Interviewer: The starting design is a 114-residue nanobody against a coil-containing protein from Clostridia.

Target sequence: MSRNEIEQKIRDLKTRLSCQESDIGDWKVAKCMEYSTLGLEAPYDFQELHEKRQAVRNEIDALEAELKIAPISEEEIA

Starting nanobody: DVQLQESGGGLVQAGGSLRLSCAASGSISSMKVSGWWRQAPGKEREFVARIDSGGLTVLADSVKGRFTISIDSAENTLALQMNRLKPEDTAVYYCFAIDSDVYWGQGTQVTVSS

Folding the sequences together gives this model.
């Protein structure tokens, strides 16, 4: 992947964590926390939600790290 | 400061297999990403494979289905299993690992004869 493609992938993954319509978005975490605070059964599988979100965070971290060793290209200069 | 040392390179006939290992002085499984690059004489370096801290792997299209990358946490090693080797796989293979800093091994030669 080019540096631009890596950066675009990072943005897309971050959006997947924050977007209100994402199946793993911050809104689901907030709802699970509300129910947990009230002593109610979580409306979603909170463990599964965490695992899916953690996989996305790991991929973001890996892509950001990969930018450190990606060769500088003419695309980046343009 | 993490030191990386490759082993397992050598000469093999086409169709054969080799297993490269990369021993780390620090925890390899805690790295954000680790993997392998290769460089053939007169060519630019080429990405081969990576594995992230959650175990997600990515391989270059040229090696998919033939190579497998893994971490052995007990031995603290990164491995590259190379099957159905072709002469075009001939290169020096370098392991890398990245956390806040970038670490590279010295490289191990892999030569695939026809």
């Amino acid at each position: 992947m080019s540096r631009n493609e890596i950066e675009q992938k990072i943005r897309d993954l971050k959006t997947r964590l924050s977007c209100q319509e994402s199946d793993i978005g911050d809104w689901k975490v907030a709802k699970c926390m509300e129910y947990s605070t009230l002593g109610l059964e979580a409306p979603y599988d909170f463990q599964e939600l965490h695992e899916k979100r953690q996989a996305v965070r790991n991929e973001i971290d890996a892509l950001e790290a990969e930018l450190k060793i990606a060769p500088i290209s003419e695309e980046e200069i343009a | 400061d993490v030191q990386l040392q490759e082993s397992g390179g050598g000469l093999v006939q086409a169709g054969g297999s080799l297993r490269l290992s990369c021993a780390a002085s620090g925890s390899i499984s805690s790295m954000k990403v680790s993997g392998w690059w290769r460089q053939a004489p007169g060519k630019e370096r080429e990405f081969v494979a990576r594995i992230d801290s959650g175990g997600l792997t990515v391989l270059a299209d040229s090696v998919k289905g033939r190579f497998t990358i893994s971490i052995d946490s007990a031995e603290n090693t990164l491995a590259l299993q190379m099957n159905r080797l072709k002469p075009e796989d001939t290169a020096v293979y370098y392991c890398f690992a990245i956390d806040s800093d970038v670490y590279w091994g010295q490289g191990t030669q892999v030569t695939v004869s026809s």

How does it sit?

Designer: All structures and outcomes here are computed predictions, not assay measurements. Numbering runs sequentially along each chain, not by an antibody scheme.

The nanobody lies along a target helix, from N58 to I69. Its CDR2 residues D52 and L56 meet the target's N58 and E59, while R50 forms a salt bridge with E66. In CDR1, K32 rests against the target's D61 and A65, and V33 against A62. The target's I69 is surrounded by framework W37 and W104 and by F96, I98 and V102 of CDR3. Framework R45 hydrogen-bonds to the backbone of I69, and the nanobody's D99 and S100 make backbone hydrogen bonds with the target's K68.

Interviewer: What happens with the nanobody mutations I98L and S100G?

Designer: Predicted affinity falls. I98 covers the target's A65 and I69, and S100 bonds to K68, but the candidate has no reliable pose to compare. Leucine branches differently and glycine loosens a loop, so either could be responsible.

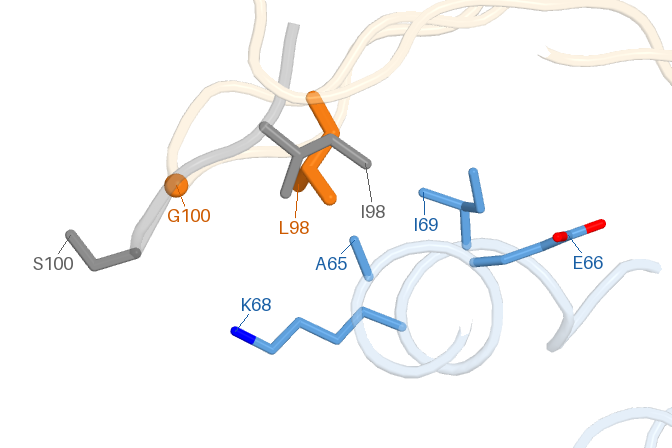
I98L and S100G near the target's A65, E66, K68 and I69, with old side chains gray, new ones orange and target residues blue. Dashes in these pictures mark polar contacts in a single prediction; the text follows the consensus of the predictions, so the two can differ.

Interviewer: And L56I with V102Q?

Designer: That candidate scores below the starting design, and its placement is uncertain. L56 normally touches the target's E59, and V102 lies against K68 and I69. Polar glutamine may suit that greasy contact poorly, though the two mutations cannot be separated.

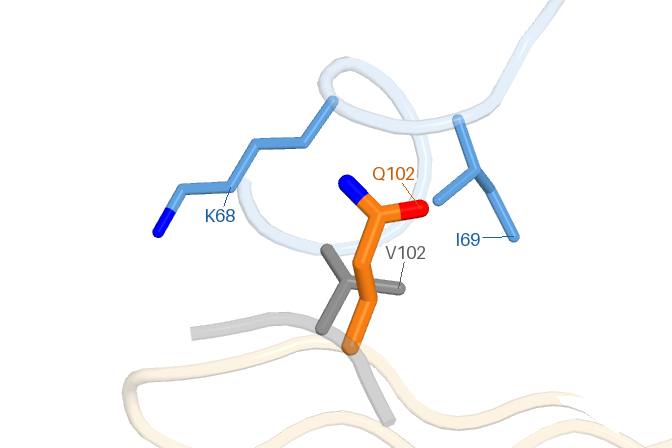
V102Q beside the target's K68 and I69.

Interviewer: What about F96Y, in CDR3?

Designer: Predicted affinity rises sharply. Phenylalanine contacts only the target's I69. Tyrosine keeps that contact, also lies against E66 and hydrogen-bonds to it. The nanobody's R50 loses its salt bridge to E66 but stays in contact. The likely advantage is one side chain serving two neighbours, with a ring for the hydrophobic one and a hydroxyl for the acidic one. This becomes the working design.

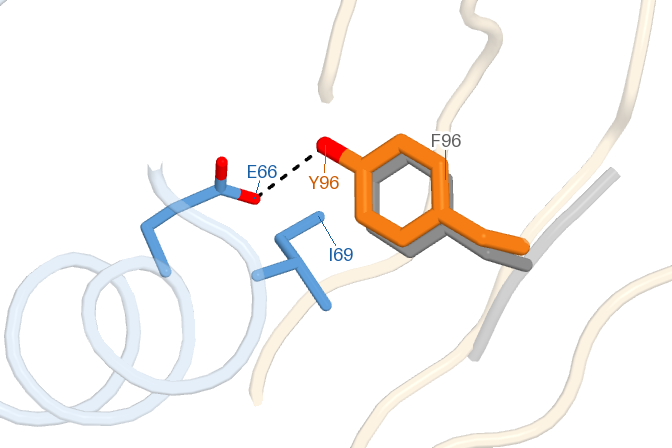
F96Y with the target's E66 and I69.

Interviewer: With Y96 in place, what does R50W do?

Designer: It is expected to reduce affinity greatly. Arginine lies against the target's E66, whereas the tryptophan candidate finds no dependable pose. A rigid, neutral ring is plausibly a poor substitute for a flexible positive chain beside an acidic surface.

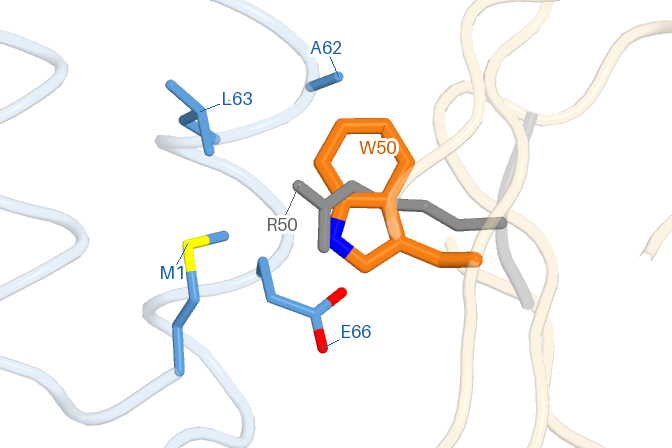
R50W near the target's M1, A62, L63 and E66.

Interviewer: How does G54R fare, in CDR2?

Designer: The predicted effect is strongly negative. Glycine only grazes the target's N58, and with arginine the complex cannot be placed with confidence. There may be little room here, or the loop may need backbone angles that glycine adopts most easily.

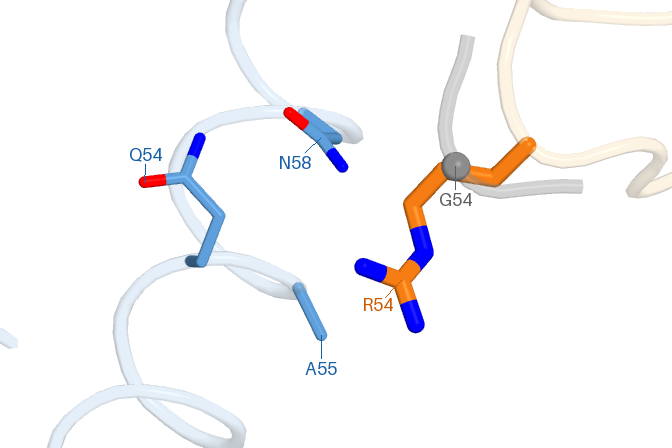
G54R near the target's Q54, A55 and N58.

Interviewer: Suppose D52N and I98M come together.

Designer: The pair underperforms badly in silico. N52 keeps aspartate's contact with the target's N58 and adds a hydrogen bond to E59. R50 gains a salt bridge to E59, while L56 leaves it. Meanwhile M98 touches A65 and K68 but no longer I69, and the nanobody's D99 and V102 lose their hold on K68. That suggests the damage lies in CDR3, although this candidate alone cannot establish it.

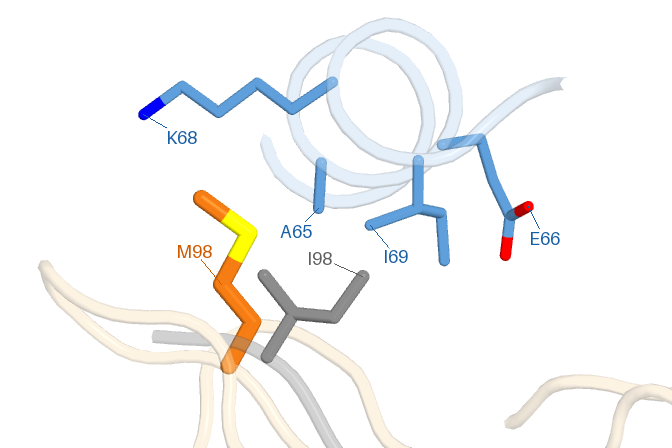
I98M among the target's A65, E66, K68 and I69.

Interviewer: What does G54F give?

Designer: Predicted affinity falls steeply. The faint glycine contact with the target's N58 gives way to an unresolved pose. Since a charged and an aromatic replacement fare alike, size or backbone shape probably matters more than chemistry.

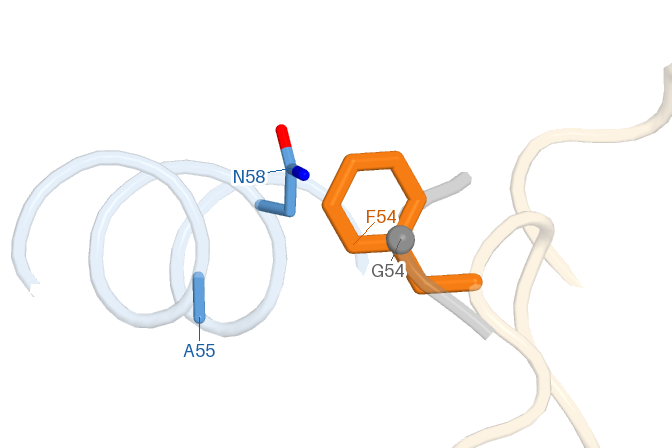
G54F beside the target's A55 and N58.

Interviewer: And Y96L?

Designer: It scores far below the working design, with no trustworthy pose. Leucine is hydrophobic, but lacks both the ring that meets the target's I69 and E66 and the hydroxyl that bonds to E66. Hydrophobicity alone appears insufficient.

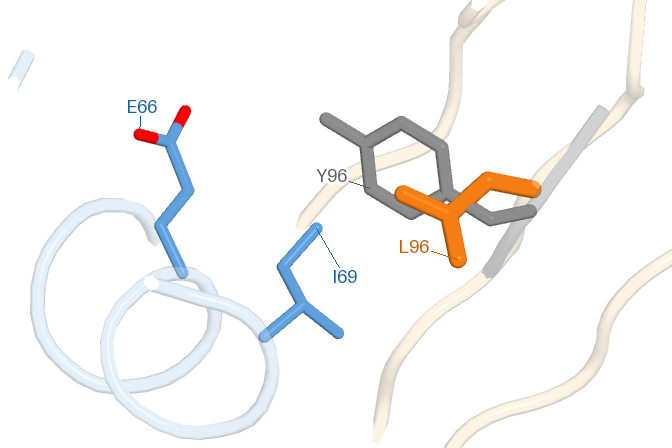
Y96L with the target's E66 and I69.

Interviewer: How about L56K?

Designer: Predicted affinity is essentially unchanged. Lysine keeps leucine's contact with the target's E59 and adds a salt bridge. Such a pair may only repay the cost of taking its charges out of water. The working design keeps L56.

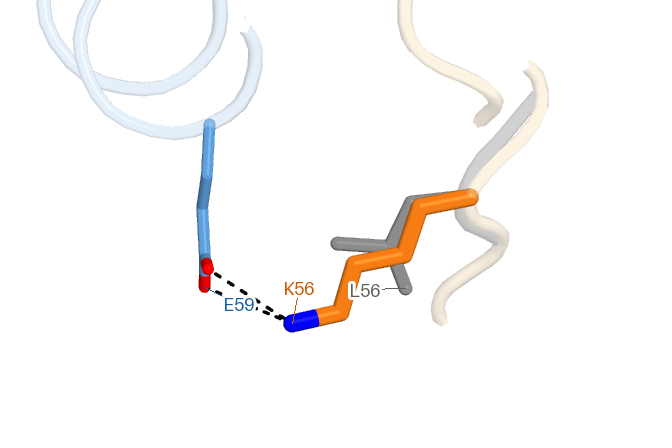
L56K beside the target's E59.

Interviewer: What is the effect of S100T?

Designer: The predicted effect is neutral, so serine stays. Both residues make the same backbone hydrogen bond with the target's K68, which an extra side-chain methyl need not disturb.

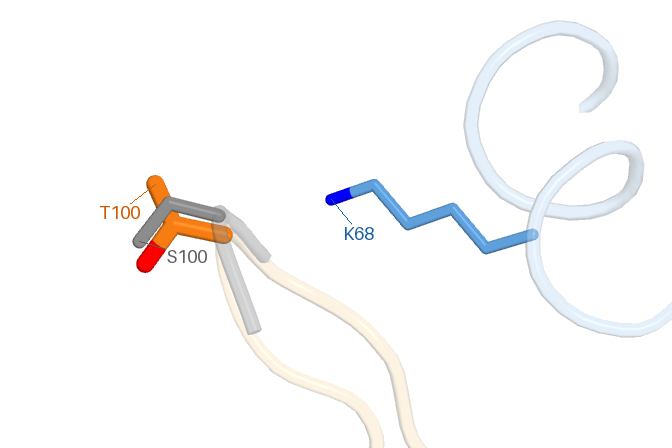
S100T next to the target's K68.

Interviewer: Take R50F together with D52F.

Designer: They are expected to reduce affinity substantially. The original residues contact the target's E66 and N58, and the candidate has no convincing pose. Two nonpolar rings seem ill suited to this polar stretch, though their separate contributions are unknown.

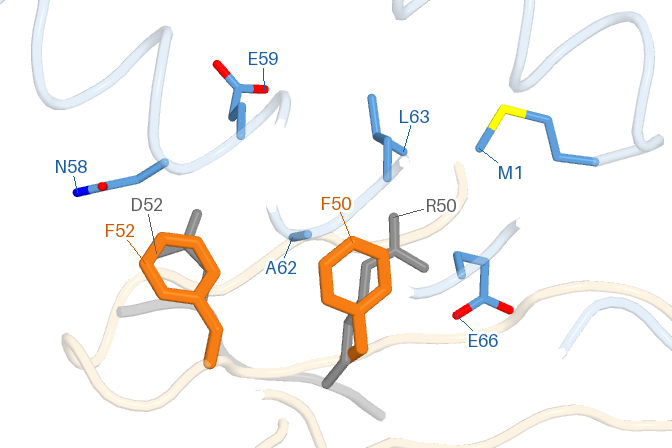
R50F and D52F near the target's M1, N58, E59, A62, L63 and E66.

Interviewer: What if L56K is paired with I98V?

Designer: This candidate underperforms the working design in silico. K56 again forms a salt bridge with the target's E59, but the shorter V98 reaches only A65 and loses I69. The nanobody's D52 parts from N58 and D99 loses its bond to K68, while W37 picks up A70. Because L56K alone is neutral, valine is the likelier cause.

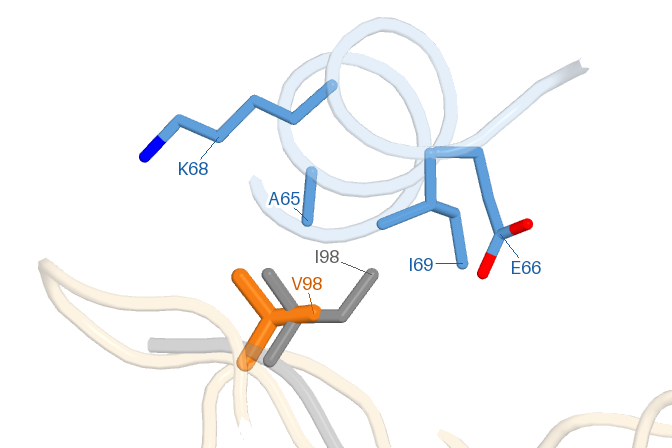
I98V among the target's A65, E66, K68 and I69.

Interviewer: And R50G?

Designer: Predicted affinity falls a long way, and the pose is again uncertain. Glycine removes the whole side chain that lies against the target's E66. Excess bulk therefore cannot explain every loss at position 50. Arginine's reach and charge probably contribute something themselves.

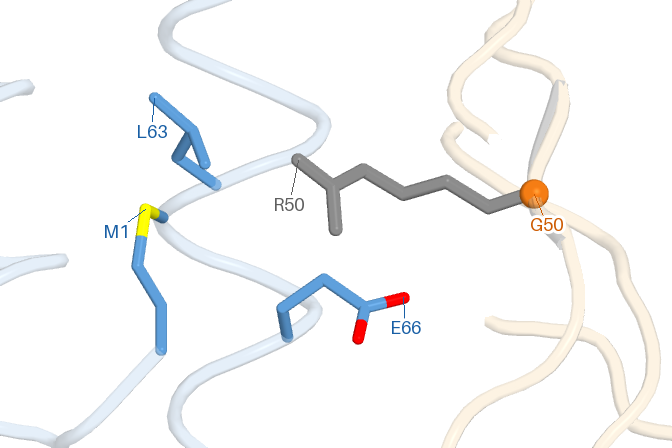
R50G laid onto the earlier design's pose, with the target's M1, L63 and E66.

Interviewer: How do Y96T and I98F do together?

Designer: The predicted effect is heavily negative, with no settled pose. Both original residues contact the target's I69, with Y96 also holding E66 and I98 covering A65. Threonine is probably too short to replace tyrosine, and phenylalanine may crowd its site, but neither is tested alone.

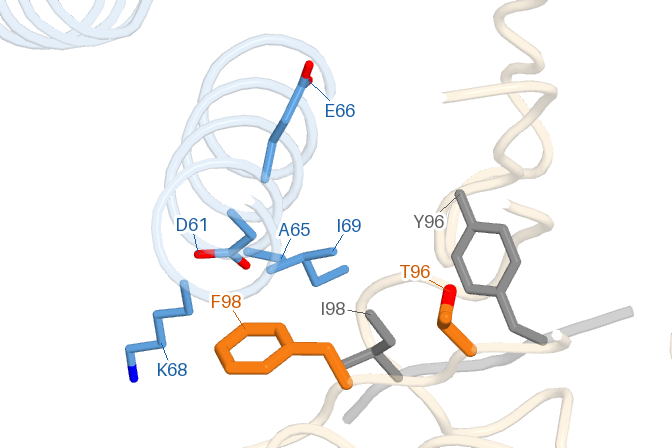
Y96T and I98F near the target's D61, A65, E66, K68 and I69.

Interviewer: What about V33T with D52N?

Designer: The pair outperforms the working design in silico and replaces it. Threonine, close to valine in shape, keeps the contact with the target's A62 and now also touches and hydrogen-bonds to E66. N52 stays against N58 and bonds to E59. As in the earlier D52N candidate, R50 gains a salt bridge to E59 and L56 moves off it. Exchanging a negative charge for a donor makes sense beside a glutamate, but the credit belongs to the pair. The result also strengthens the suspicion that I98M caused the earlier loss.

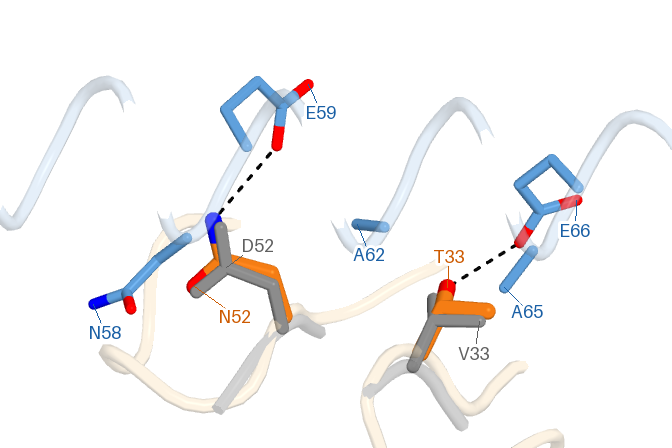
V33T and D52N with the target's N58, E59, A62, A65 and E66.

Interviewer: On that background, what does L56F do?

Designer: It scores level with the working design and is not carried forward. Leucine now only brushes the target's E59. Phenylalanine makes fuller contact, while the nanobody's W37 loses its contact with P71. Extra contact at position 56 seems to buy little.

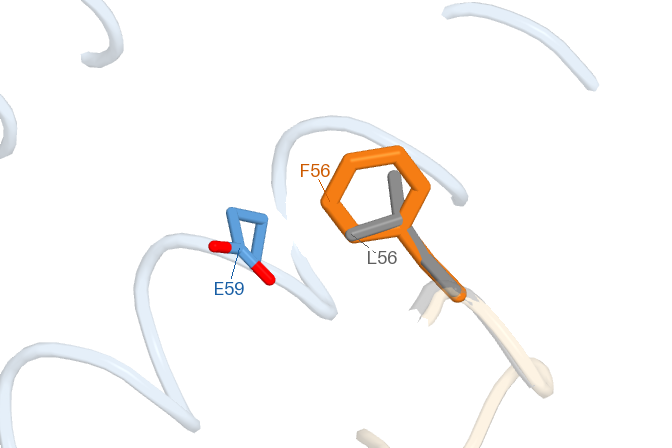
L56F beside the target's E59.

Interviewer: And I98Y?

Designer: Predicted affinity falls markedly. Tyrosine touches the target's A65 and K68 instead of A65 and I69. The nanobody's T33 loses E66, including the hydrogen bond, and K32 loses A65. New framework contacts appear, W37 with A70, E44 with P71 and R45 with I69, which suggests the large ring shifts the whole nanobody. Like methionine and valine, it gives up isoleucine's contact with I69.

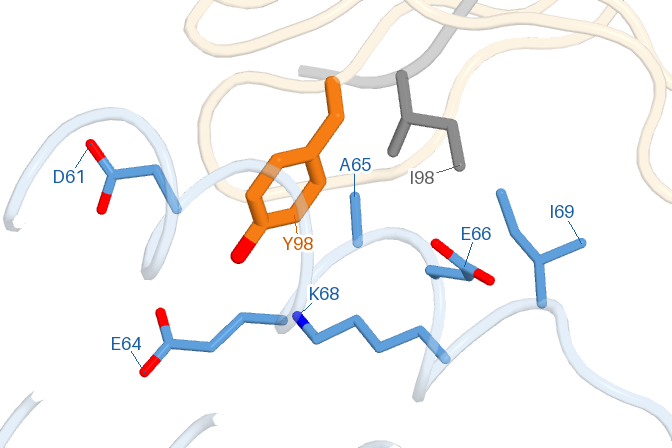
I98Y among the target's D61, E64, A65, E66, K68 and I69.

Interviewer: What does L56P do?

Designer: It scores well below the working design, by a wide margin. Leucine's slight contact with the target's E59 gives way to no consistent contact, which hardly explains so large a change. Since lysine and phenylalanine are tolerated, proline may be distorting the CDR2 backbone.

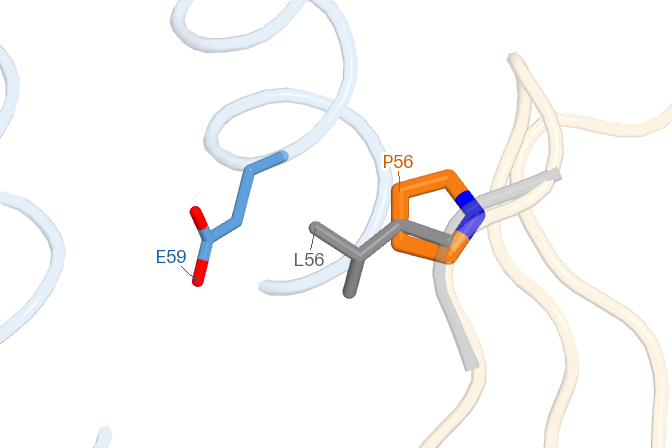
L56P near the target's E59.

Interviewer: Which design comes out best overall?

Designer: The one carrying V33T, D52N and F96Y. Its predicted affinity is far above that of the start, with moderate confidence in the modelled interface.

Final nanobody: DVQLQESGGGLVQAGGSLRLSCAASGSISSMKTSGWWRQAPGKEREFVARINSGGLTVLADSVKGRFTISIDSAENTLALQMNRLKPEDTAVYYCYAIDSDVYWGQGTQVTVSS

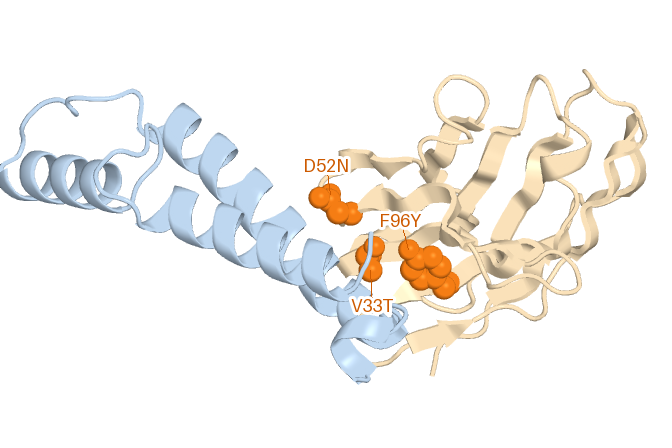
The whole final complex, with the target pale blue, the nanobody pale orange and side chains that differ from the start as orange spheres.

Interviewer: So what does this target want from a binder?

Designer: The predictions favor a close hydrophobic fit around the target's I69, supplied by the nanobody's W37, Y96, I98, V102 and W104, with backbone hydrogen bonds securing K68 and I69. Isoleucine looks best at 98, since every candidate that changes it does worse, although only tyrosine is tested alone.

Along the acidic side of the helix they favor hydrogen-bond donors and a well-placed positive charge. Tyrosine at 96 and threonine at 33 bond to the target's E66, asparagine at 52 bonds to E59, and arginine at 50 spans both glutamates.

Position 56 accepts lysine or phenylalanine, and 100 accepts threonine, without predicted gain. The predictions argue against bulky residues in place of G54, proline at 56, replacing R50, and giving up the aromatic ring at 96.